Q: The target is large ribosomal subunit protein bL21: MYAVIKTGGQQFKVKQGTILKIEKLEIEPGKKVTFKEVLIVSDGDDIQVGTPFVSKVTVEAKIISQGKGKKVHILKFRRRKHSMKQQGHRQLLTEIEIVKINA

The starting nanobody, numbered sequentially along its chain, is: EVQLVESGGGLVQPGGSLTLSCAASGFTVSDNNMAWYRQAPGKKRELVAGISFDGSTKYMDSVKGRFTISRDNAKNSVYLQMNSLRAEDTAVYYCATFKLVSEDYFSENYADLWGQGTLVTVSS

In silico complex, binder last:
Amino acid sequence: MYAVIKTGGQQFKVKQGTILKIEKLEIEPGKKVTFKEVLIVSDGDDIQVGTPFVSKVTVEAKIISQGKGKKVHILKFRRRKHSMKQQGHRQLLTEIEIVKINA
Amino acid sequence: EVQLVESGGGLVQPGGSLTLSCAASGFTVSDNNMAWYRQAPGKKRELVAGISFDGSTKYMDSVKGRFTISRDNAKNSVYLQMNSLRAEDTAVYYCATFKLVSEDYFSENYADLWGQGTLVTVSS
Repeated sequence: MYAVIKTGGQQFKVKQGTILKIEKLEIEPGKKVTFKEVLIVSDGDDIQVGTPFVSKVTVEAKIISQGKGKKVHILKFRRRKHSMKQQGHRQLLTEIEIVKINA
Repeated sequence: EVQLVESGGGLVQPGGSLTLSCAASGFTVSDNNMAWYRQAPGKKRELVAGISFDGSTKYMDSVKGRFTISRDNAKNSVYLQMNSLRAEDTAVYYCATFKLVSEDYFSENYADLWGQGTLVTVSS
């Protein structure tokens, strides 16, 4: 069983036990969070696709840590002449562990 | 139809009291985090009080001891009892619910649905 959740304007494919970094949630490590914005849930051959979210499906996670993630680069491109302008930016991230998919 | 409808705003003298109501339809209040926000003219919207799915509450410092958030699960409604009102409490008050359910989490960045607001004016 897996789900696709939306958080911080991004989508993540997750299953029970998945550890991932998402856009910062100001929640203390050890606390739980339940995501209501679930785009897809799949259980073997049974796939539910939301319009935009699958009804009555939630994903529970535990906050593991708060930290900084990878540096994000913003590229600008000029027609006819390549001129790369790089802007260094470090996202604040929250590490979570997926505990349960409630389908 | 999924919506939040605020009521109970009005004009009140300093030191007075008001009770705001927020009726929810299309979802269950007790399964969600709910909050009152307010926005005074020219200011950012700010959290006033929140009530989590488990019934726990949070208040901004300036309203502690004066305001009480509560809910009535049978009426699917949230309330804000406002006592000892001051001029600085003048604002449009909004009821909100959130994309996340967690203890003590009411971030505006994760607001899902807002009511249209009810105006509270505290003036002599």

A: All structures and outcomes here are computed predictions, with no measurements behind them.

Q: Is it worth putting phenylalanine in place of Lys99 and isoleucine in place of Val101, in the binder's CDR3 loop?

A: Probably not; binding is predicted to fall sharply. In the parent, meaning the best design so far, the backbones of Lys99 and Val101 hydrogen-bond to those of target Lys36 and Thr34, while the residues rest against target Glu37 and Lys36, respectively. The variant has no reliable pose, and neither edit can be blamed alone.

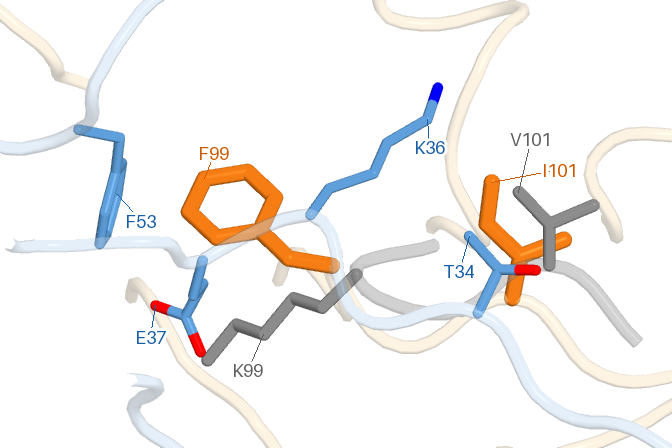
Phenylalanine in place of Lys99 and isoleucine in place of Val101, with old side chains gray, new ones orange, and target Thr34, Lys36, Glu37 and Phe53 blue. Here and below, any dashes link polar atoms that lie close in one sampled model; the description keeps to bonds found in a majority of the models.

Q: Is the variant with isoleucine in place of Leu100, also in CDR3, predicted to bind more strongly?

A: Yes, it appears to, and it becomes the parent. Leucine lies against target Leu25 and Val33; isoleucine keeps both and also reaches Phe35. Branching closer to the backbone seems to fit this hydrophobic patch better.

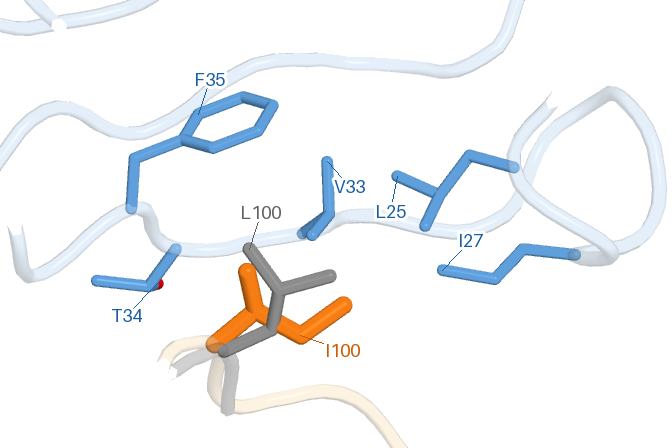
Isoleucine in place of Leu100, with target Leu25, Val33 and Phe35.

Q: Is the variant with leucine in place of Val101 worse at binding than the parent?

A: No, it is predicted to be about equivalent, and the parent stays. Leucine keeps the backbone bond to target Thr34 and the contact with Lys36, and adds packing against Thr34. However, binder Ser102 loses its hydrogen bond to the target's Lys32 backbone and its contact with Val33, which may cancel the gain.

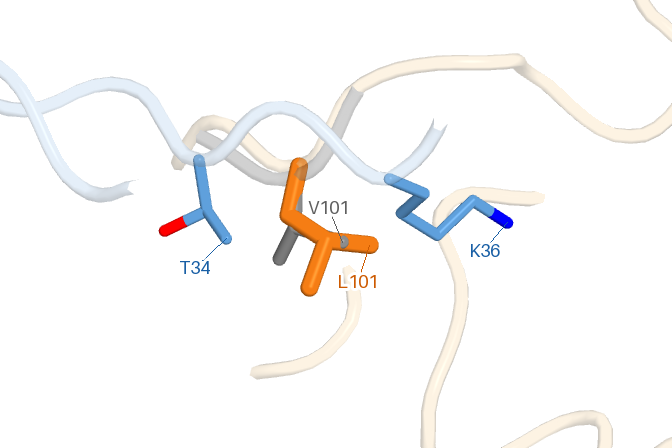
Leucine in place of Val101, with target Thr34 and Lys36.

Q: Does glutamate in place of Phe98, in CDR3, undermine what the parent does well?

A: Yes, predicted binding suffers badly. Phe98 only grazes target Lys36, and the variant has no dependable pose, so contacts don't explain the loss. The ring may support the loop in a way a charged side chain cannot.

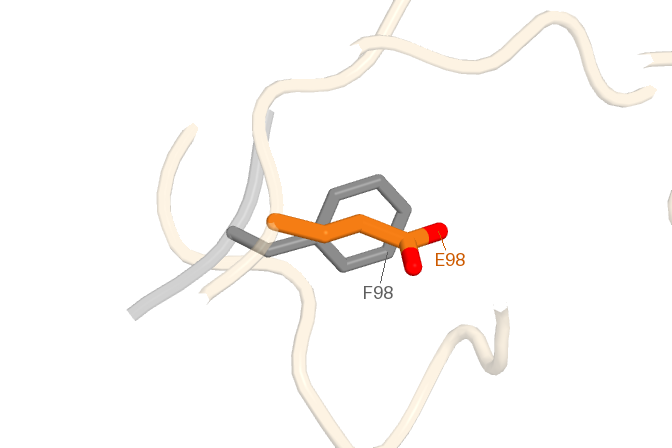
Glutamate in place of Phe98, laid onto the parent's pose.

Q: What is the impact of serine in place of Lys99 with isoleucine in place of Tyr105, both in CDR3?

A: Strongly negative, by prediction. The parent's Lys99 lies against target Glu37, and Tyr105 covers target Leu25, Glu26 and Ile27. Smaller side chains may cover these surfaces poorly, but the variant's placement is uncertain and the two effects can't be separated.

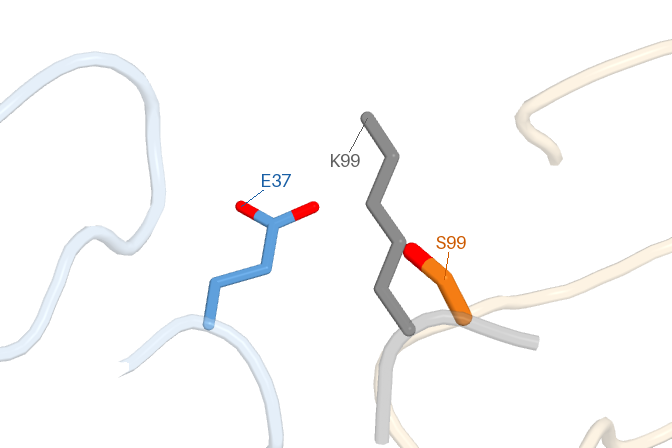
Serine in place of Lys99, with target Glu37.

Q: Does tyrosine in place of Val101 strengthen binding?

A: No, modelled binding gets far weaker. Tyrosine retains valine's backbone bond to target Thr34 and contact with Lys36, and adds packing on Thr34, just as leucine does. The contacts don't account for the drop; perhaps the site accommodates an aliphatic side chain more easily than a bulky ring.

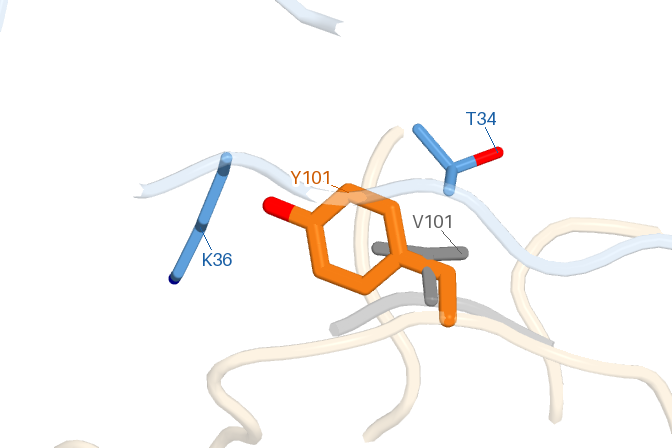
Tyrosine in place of Val101, with target Thr34 and Lys36.

Q: How about lysine in place of Asn32, in CDR1, with glutamine in place of Val101? Worth it?

A: Probably not; a steep fall in binding is predicted, with no trustworthy pose. The parent's Asn32 hydrogen-bonds to target Lys36, and Val101 packs against that same lysine. A new positive charge could repel it, and polar glutamine could pack less well, but neither effect is isolated.

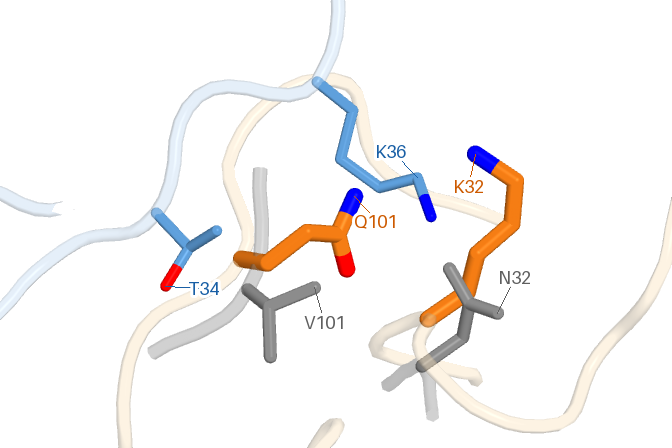
Lysine in place of Asn32 and glutamine in place of Val101, with target Thr34 and Lys36.

Q: Is binding expected to be stronger with aspartate in place of Glu103 and phenylalanine in place of Tyr110, both in CDR3?

A: No, it is expected to be much weaker. In the parent, Glu103 forms a salt bridge with target Lys31, and Tyr110 leans on target Leu25. The edits shorten the acid and remove a hydroxyl. Both look conservative, and without a reliable pose the cause stays open.

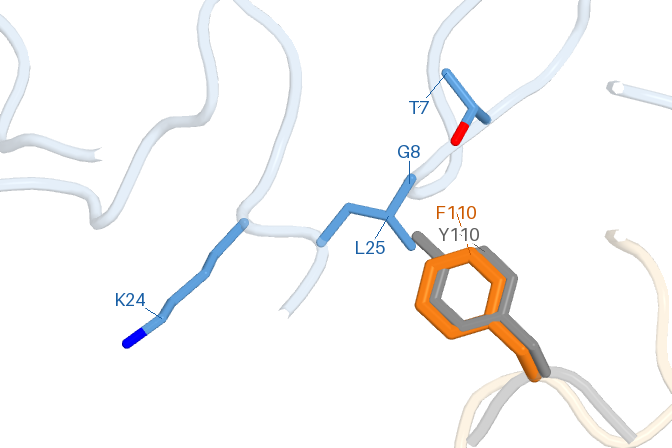
Phenylalanine in place of Tyr110, with target Thr7, Gly8 and Leu25.

Q: Is the variant with tryptophan in place of Asn32 and phenylalanine in place of Ile100 a worse binder than the parent?

A: Yes, it is predicted to be far worse. Large rings replace both a hydrogen-bond partner of target Lys36 and the side chain nestled against target Leu25, Val33 and Phe35. Crowding at either site is plausible, though no clear pose emerges to show it.

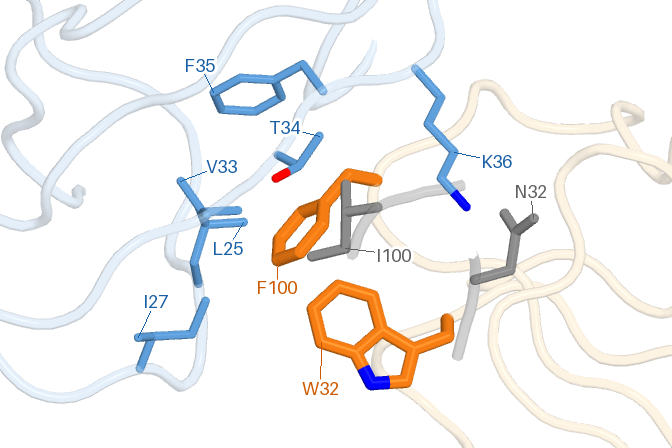
Tryptophan in place of Asn32 and phenylalanine in place of Ile100, with target Leu25, Val33, Phe35 and Lys36.

Q: Do histidine in place of Lys99 and asparagine in place of Ile100 undermine the parent's binding?

A: Yes, severely, according to the prediction, which can't place the variant with confidence. Histidine lacks the reach and steady positive charge of lysine beside target Glu37, and asparagine offers a polar amide to the hydrophobic patch that isoleucine covers. Either could be responsible.

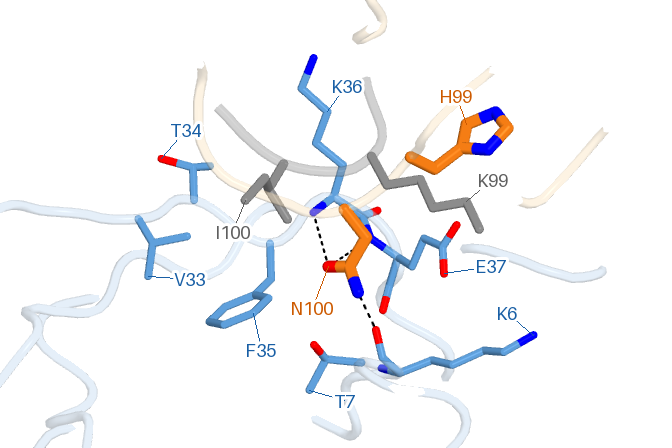
Histidine in place of Lys99 and asparagine in place of Ile100, with target Val33, Phe35, Lys36 and Glu37.

Q: How would you describe the impact of tyrosine in place of the binder's Phe53, in CDR2, with leucine in place of Val101?

A: Positive, most likely: predicted binding improves, and both edits enter the parent. Phe53 has no consistent target contact, whereas tyrosine brushes target Lys32. Leu101 again adds packing against target Thr34 while binder Ser102 loses its contacts. Since leucine alone is about neutral, the tyrosine seems to make the difference, at least alongside it, though so light a contact is a thin explanation.

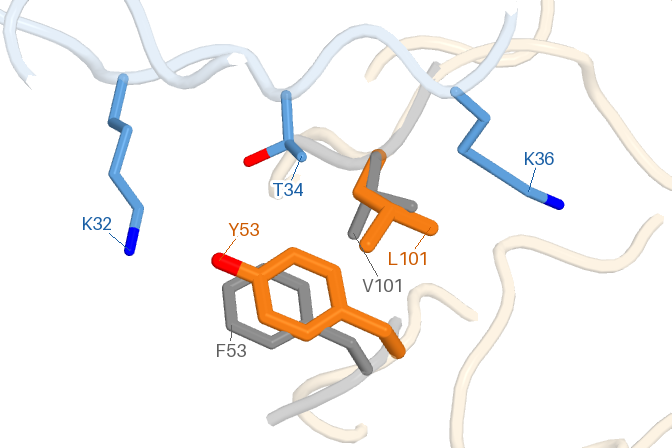
Tyrosine in place of Phe53 and leucine in place of Val101, with target Lys32, Thr34 and Lys36.

Q: Does valine in place of Tyr105 strengthen binding?

A: No, computed binding gets much weaker. Tyrosine spans target Leu25, Glu26 and Ile27, while valine reaches only Ile27. Binder Tyr110 also loses its hydrogen bond to target Thr7. The broad ring probably both covers this target loop and helps hold CDR3 in position.

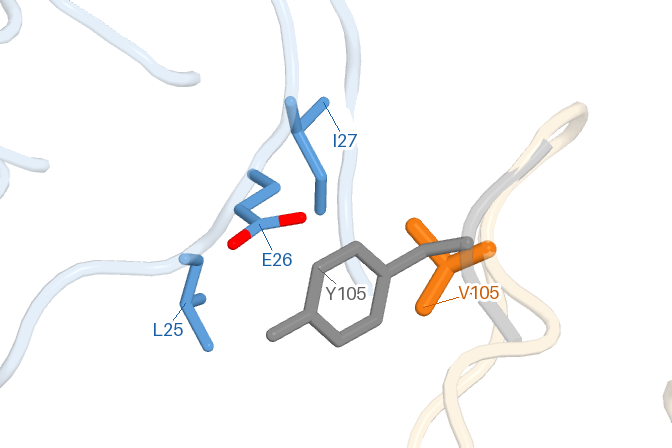
Valine in place of Tyr105, with target Leu25, Glu26 and Ile27.

Q: Would proline in place of Phe98 with valine in place of Ala111, in CDR3, be worthwhile?

A: Probably not; a large loss of binding is predicted, and the pose is unresolved. In this parent, Phe98 hydrogen-bonds through its backbone to target Lys36, while Ala111 makes no lasting target contact. Proline removes the aromatic ring and constrains the backbone, which might distort the loop, but this variant doesn't separate the edits.

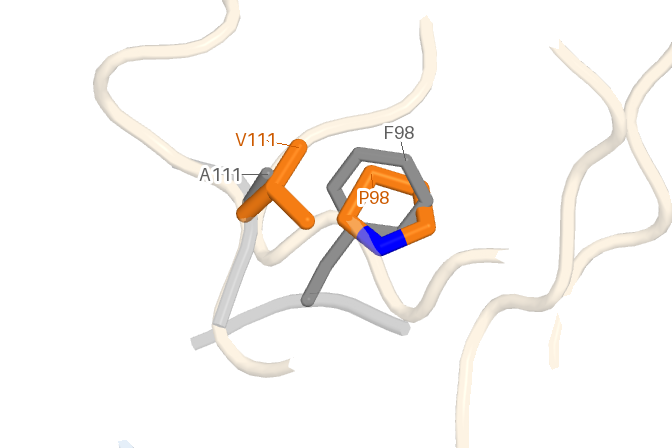
Proline in place of Phe98 and valine in place of Ala111, laid onto the parent's pose.

Q: Is the variant with tryptophan in place of Tyr53 and threonine in place of Ile100 predicted to bind more strongly?

A: No, it appears to bind far more weakly, with no settled pose. Threonine branches like isoleucine but is smaller and more polar, probably a poor match for target Leu25, Val33 and Phe35. Tryptophan's bulk, where tyrosine just skims target Lys32, may also contribute.

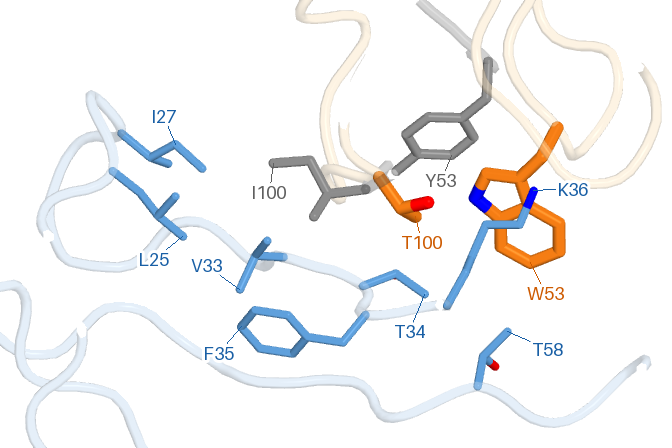
Tryptophan in place of Tyr53 and threonine in place of Ile100, with target Leu25, Val33, Thr34 and Phe35.

Q: Is the variant with only histidine in place of Ile100 worse than the parent?

A: Yes, its predicted binding is far worse. Isoleucine sits against target Leu25, Val33 and Phe35, whereas the histidine variant can't be reliably placed. This single edit suggests that a polar ring suits the patch poorly.

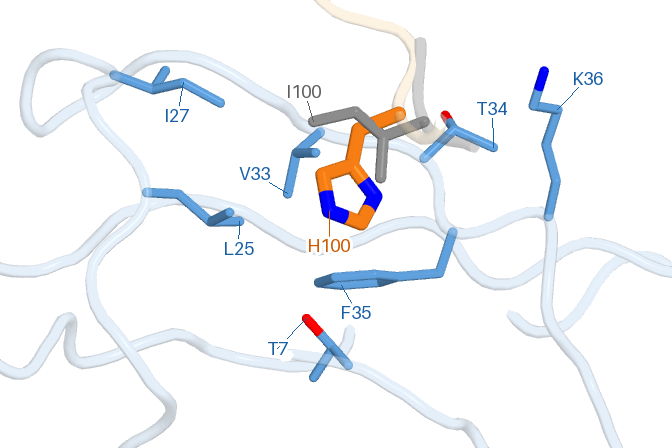
Histidine in place of Ile100, with target Leu25, Val33 and Phe35.

Q: Do phenylalanine in place of Tyr53 and arginine in place of Tyr110 undermine what the parent does well?

A: Yes, modelled binding drops a long way. Tyr110 hydrogen-bonds to target Thr7 and rests on Leu25; arginine trades both for a bond to the target's Lys24 backbone. Binder position 53 shifts its faint contact from target Lys32 to Thr34. Binder Ser102 regains its contacts, and Asp112 is no longer near the like-charged target Glu37, but these apparently don't compensate. Losing Tyr110 is a plausible cause, though the reversal at 53 may share the blame.

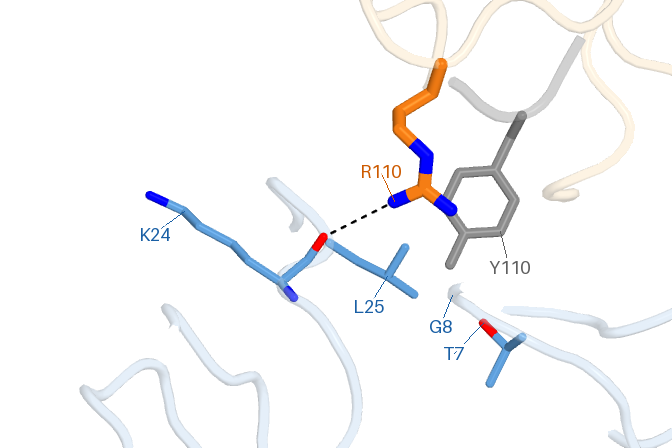
Arginine in place of Tyr110, with target Thr7, Lys24 and Leu25.

Q: What impact do tryptophan in place of Asn32 and aspartate in place of Lys99 have?

A: A very negative one on predicted binding. Tryptophan replaces the small amide that bonds to target Lys36, and aspartate brings a negative charge where lysine meets target Glu37. Bulk or repulsion could be at work, but there is no firm pose to judge from.

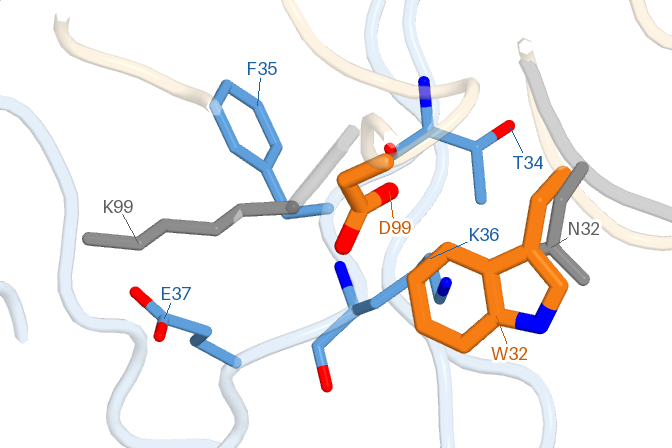
Tryptophan in place of Asn32 and aspartate in place of Lys99, laid onto the parent's pose, with target Lys36 and Glu37.

Q: Do arginine in place of Lys99 and leucine in place of Ile100 strengthen binding?

A: No, binding is predicted to get far weaker. Arginine keeps lysine's contacts and adds a salt bridge to target Glu37, while leucine touches the same target residues as isoleucine. Binder Ser102 recovers its contacts too, and Asp112 no longer sits near target Glu37. None of this explains the loss. Undoing the earlier isoleucine edit may matter, but arginine isn't tested alone.

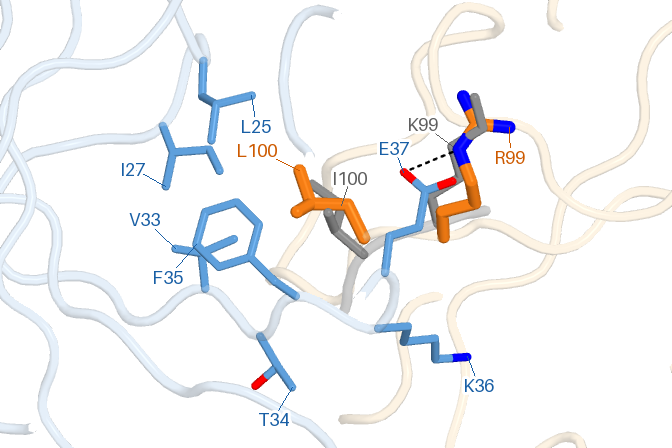
Arginine in place of Lys99 and leucine in place of Ile100, with target Leu25, Val33, Phe35 and Glu37.

Q: Is serine in place of Asp54, in CDR2, with valine in place of Ala111 worth it?

A: Probably, yes. A gain in binding is predicted, and both edits are kept. Neither position touches the target consistently before or after, so contacts offer no explanation. An indirect effect on loop shape or charge is possible, from either edit or both.

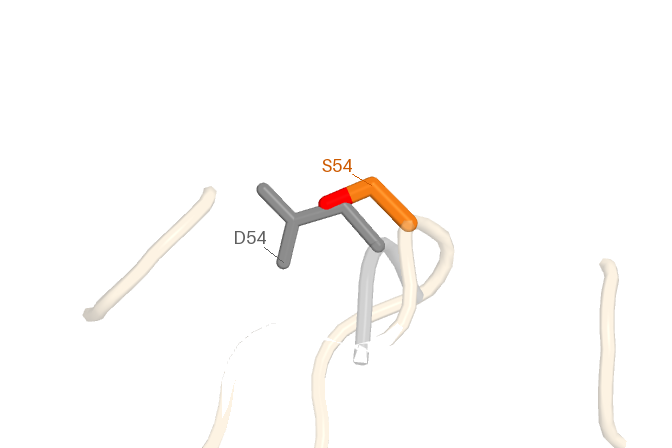
Serine in place of Asp54.

Q: Which design is best overall?

A: The one carrying Tyr53, Ser54, Ile100, Leu101 and Val111: EVQLVESGGGLVQPGGSLTLSCAASGFTVSDNNMAWYRQAPGKKRELVAGISYSGSTKYMDSVKGRFTISRDNAKNSVYLQMNSLRAEDTAVYYCATFKILSEDYFSENYVDLWGQGTLVTVSS

It is predicted to bind far better than the starting design, with a confidently modelled interface in which binder Asp104, rather than Glu103, forms the salt bridge to target Lys31.

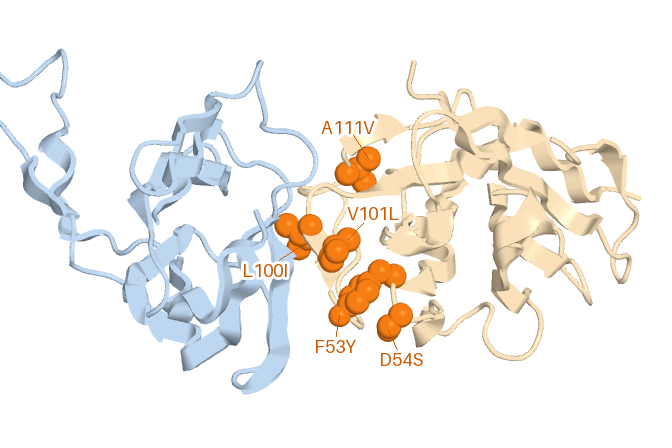
The final complex, with the target pale blue, the binder pale orange, and side chains that differ from the start as orange spheres.

Q: What does this target want from a binder?

A: The predictions favor a CDR3 whose backbone at 99 and 101 pairs with target Lys36 and Thr34. They favor isoleucine at 100 against target Val33 and Phe35, an aliphatic leucine or valine at 101, and a broad tyrosine at 105 across target Leu25 to Ile27. Tyr53 alongside Leu101, and Ser54 together with Val111, appear to help for less clear reasons.

The best design also keeps Asn32 bonded to target Lys36, Lys99 beside target Glu37, and Tyr110 against target Thr7 and Leu25, although the evidence for these comes only from paired edits.

The clearest things to avoid, by prediction, are glutamate at 98, histidine at 100, tyrosine at 101 and valine at 105. Paired edits also caution against other polar or aromatic side chains at 100, and against assuming that an added salt bridge means a better design.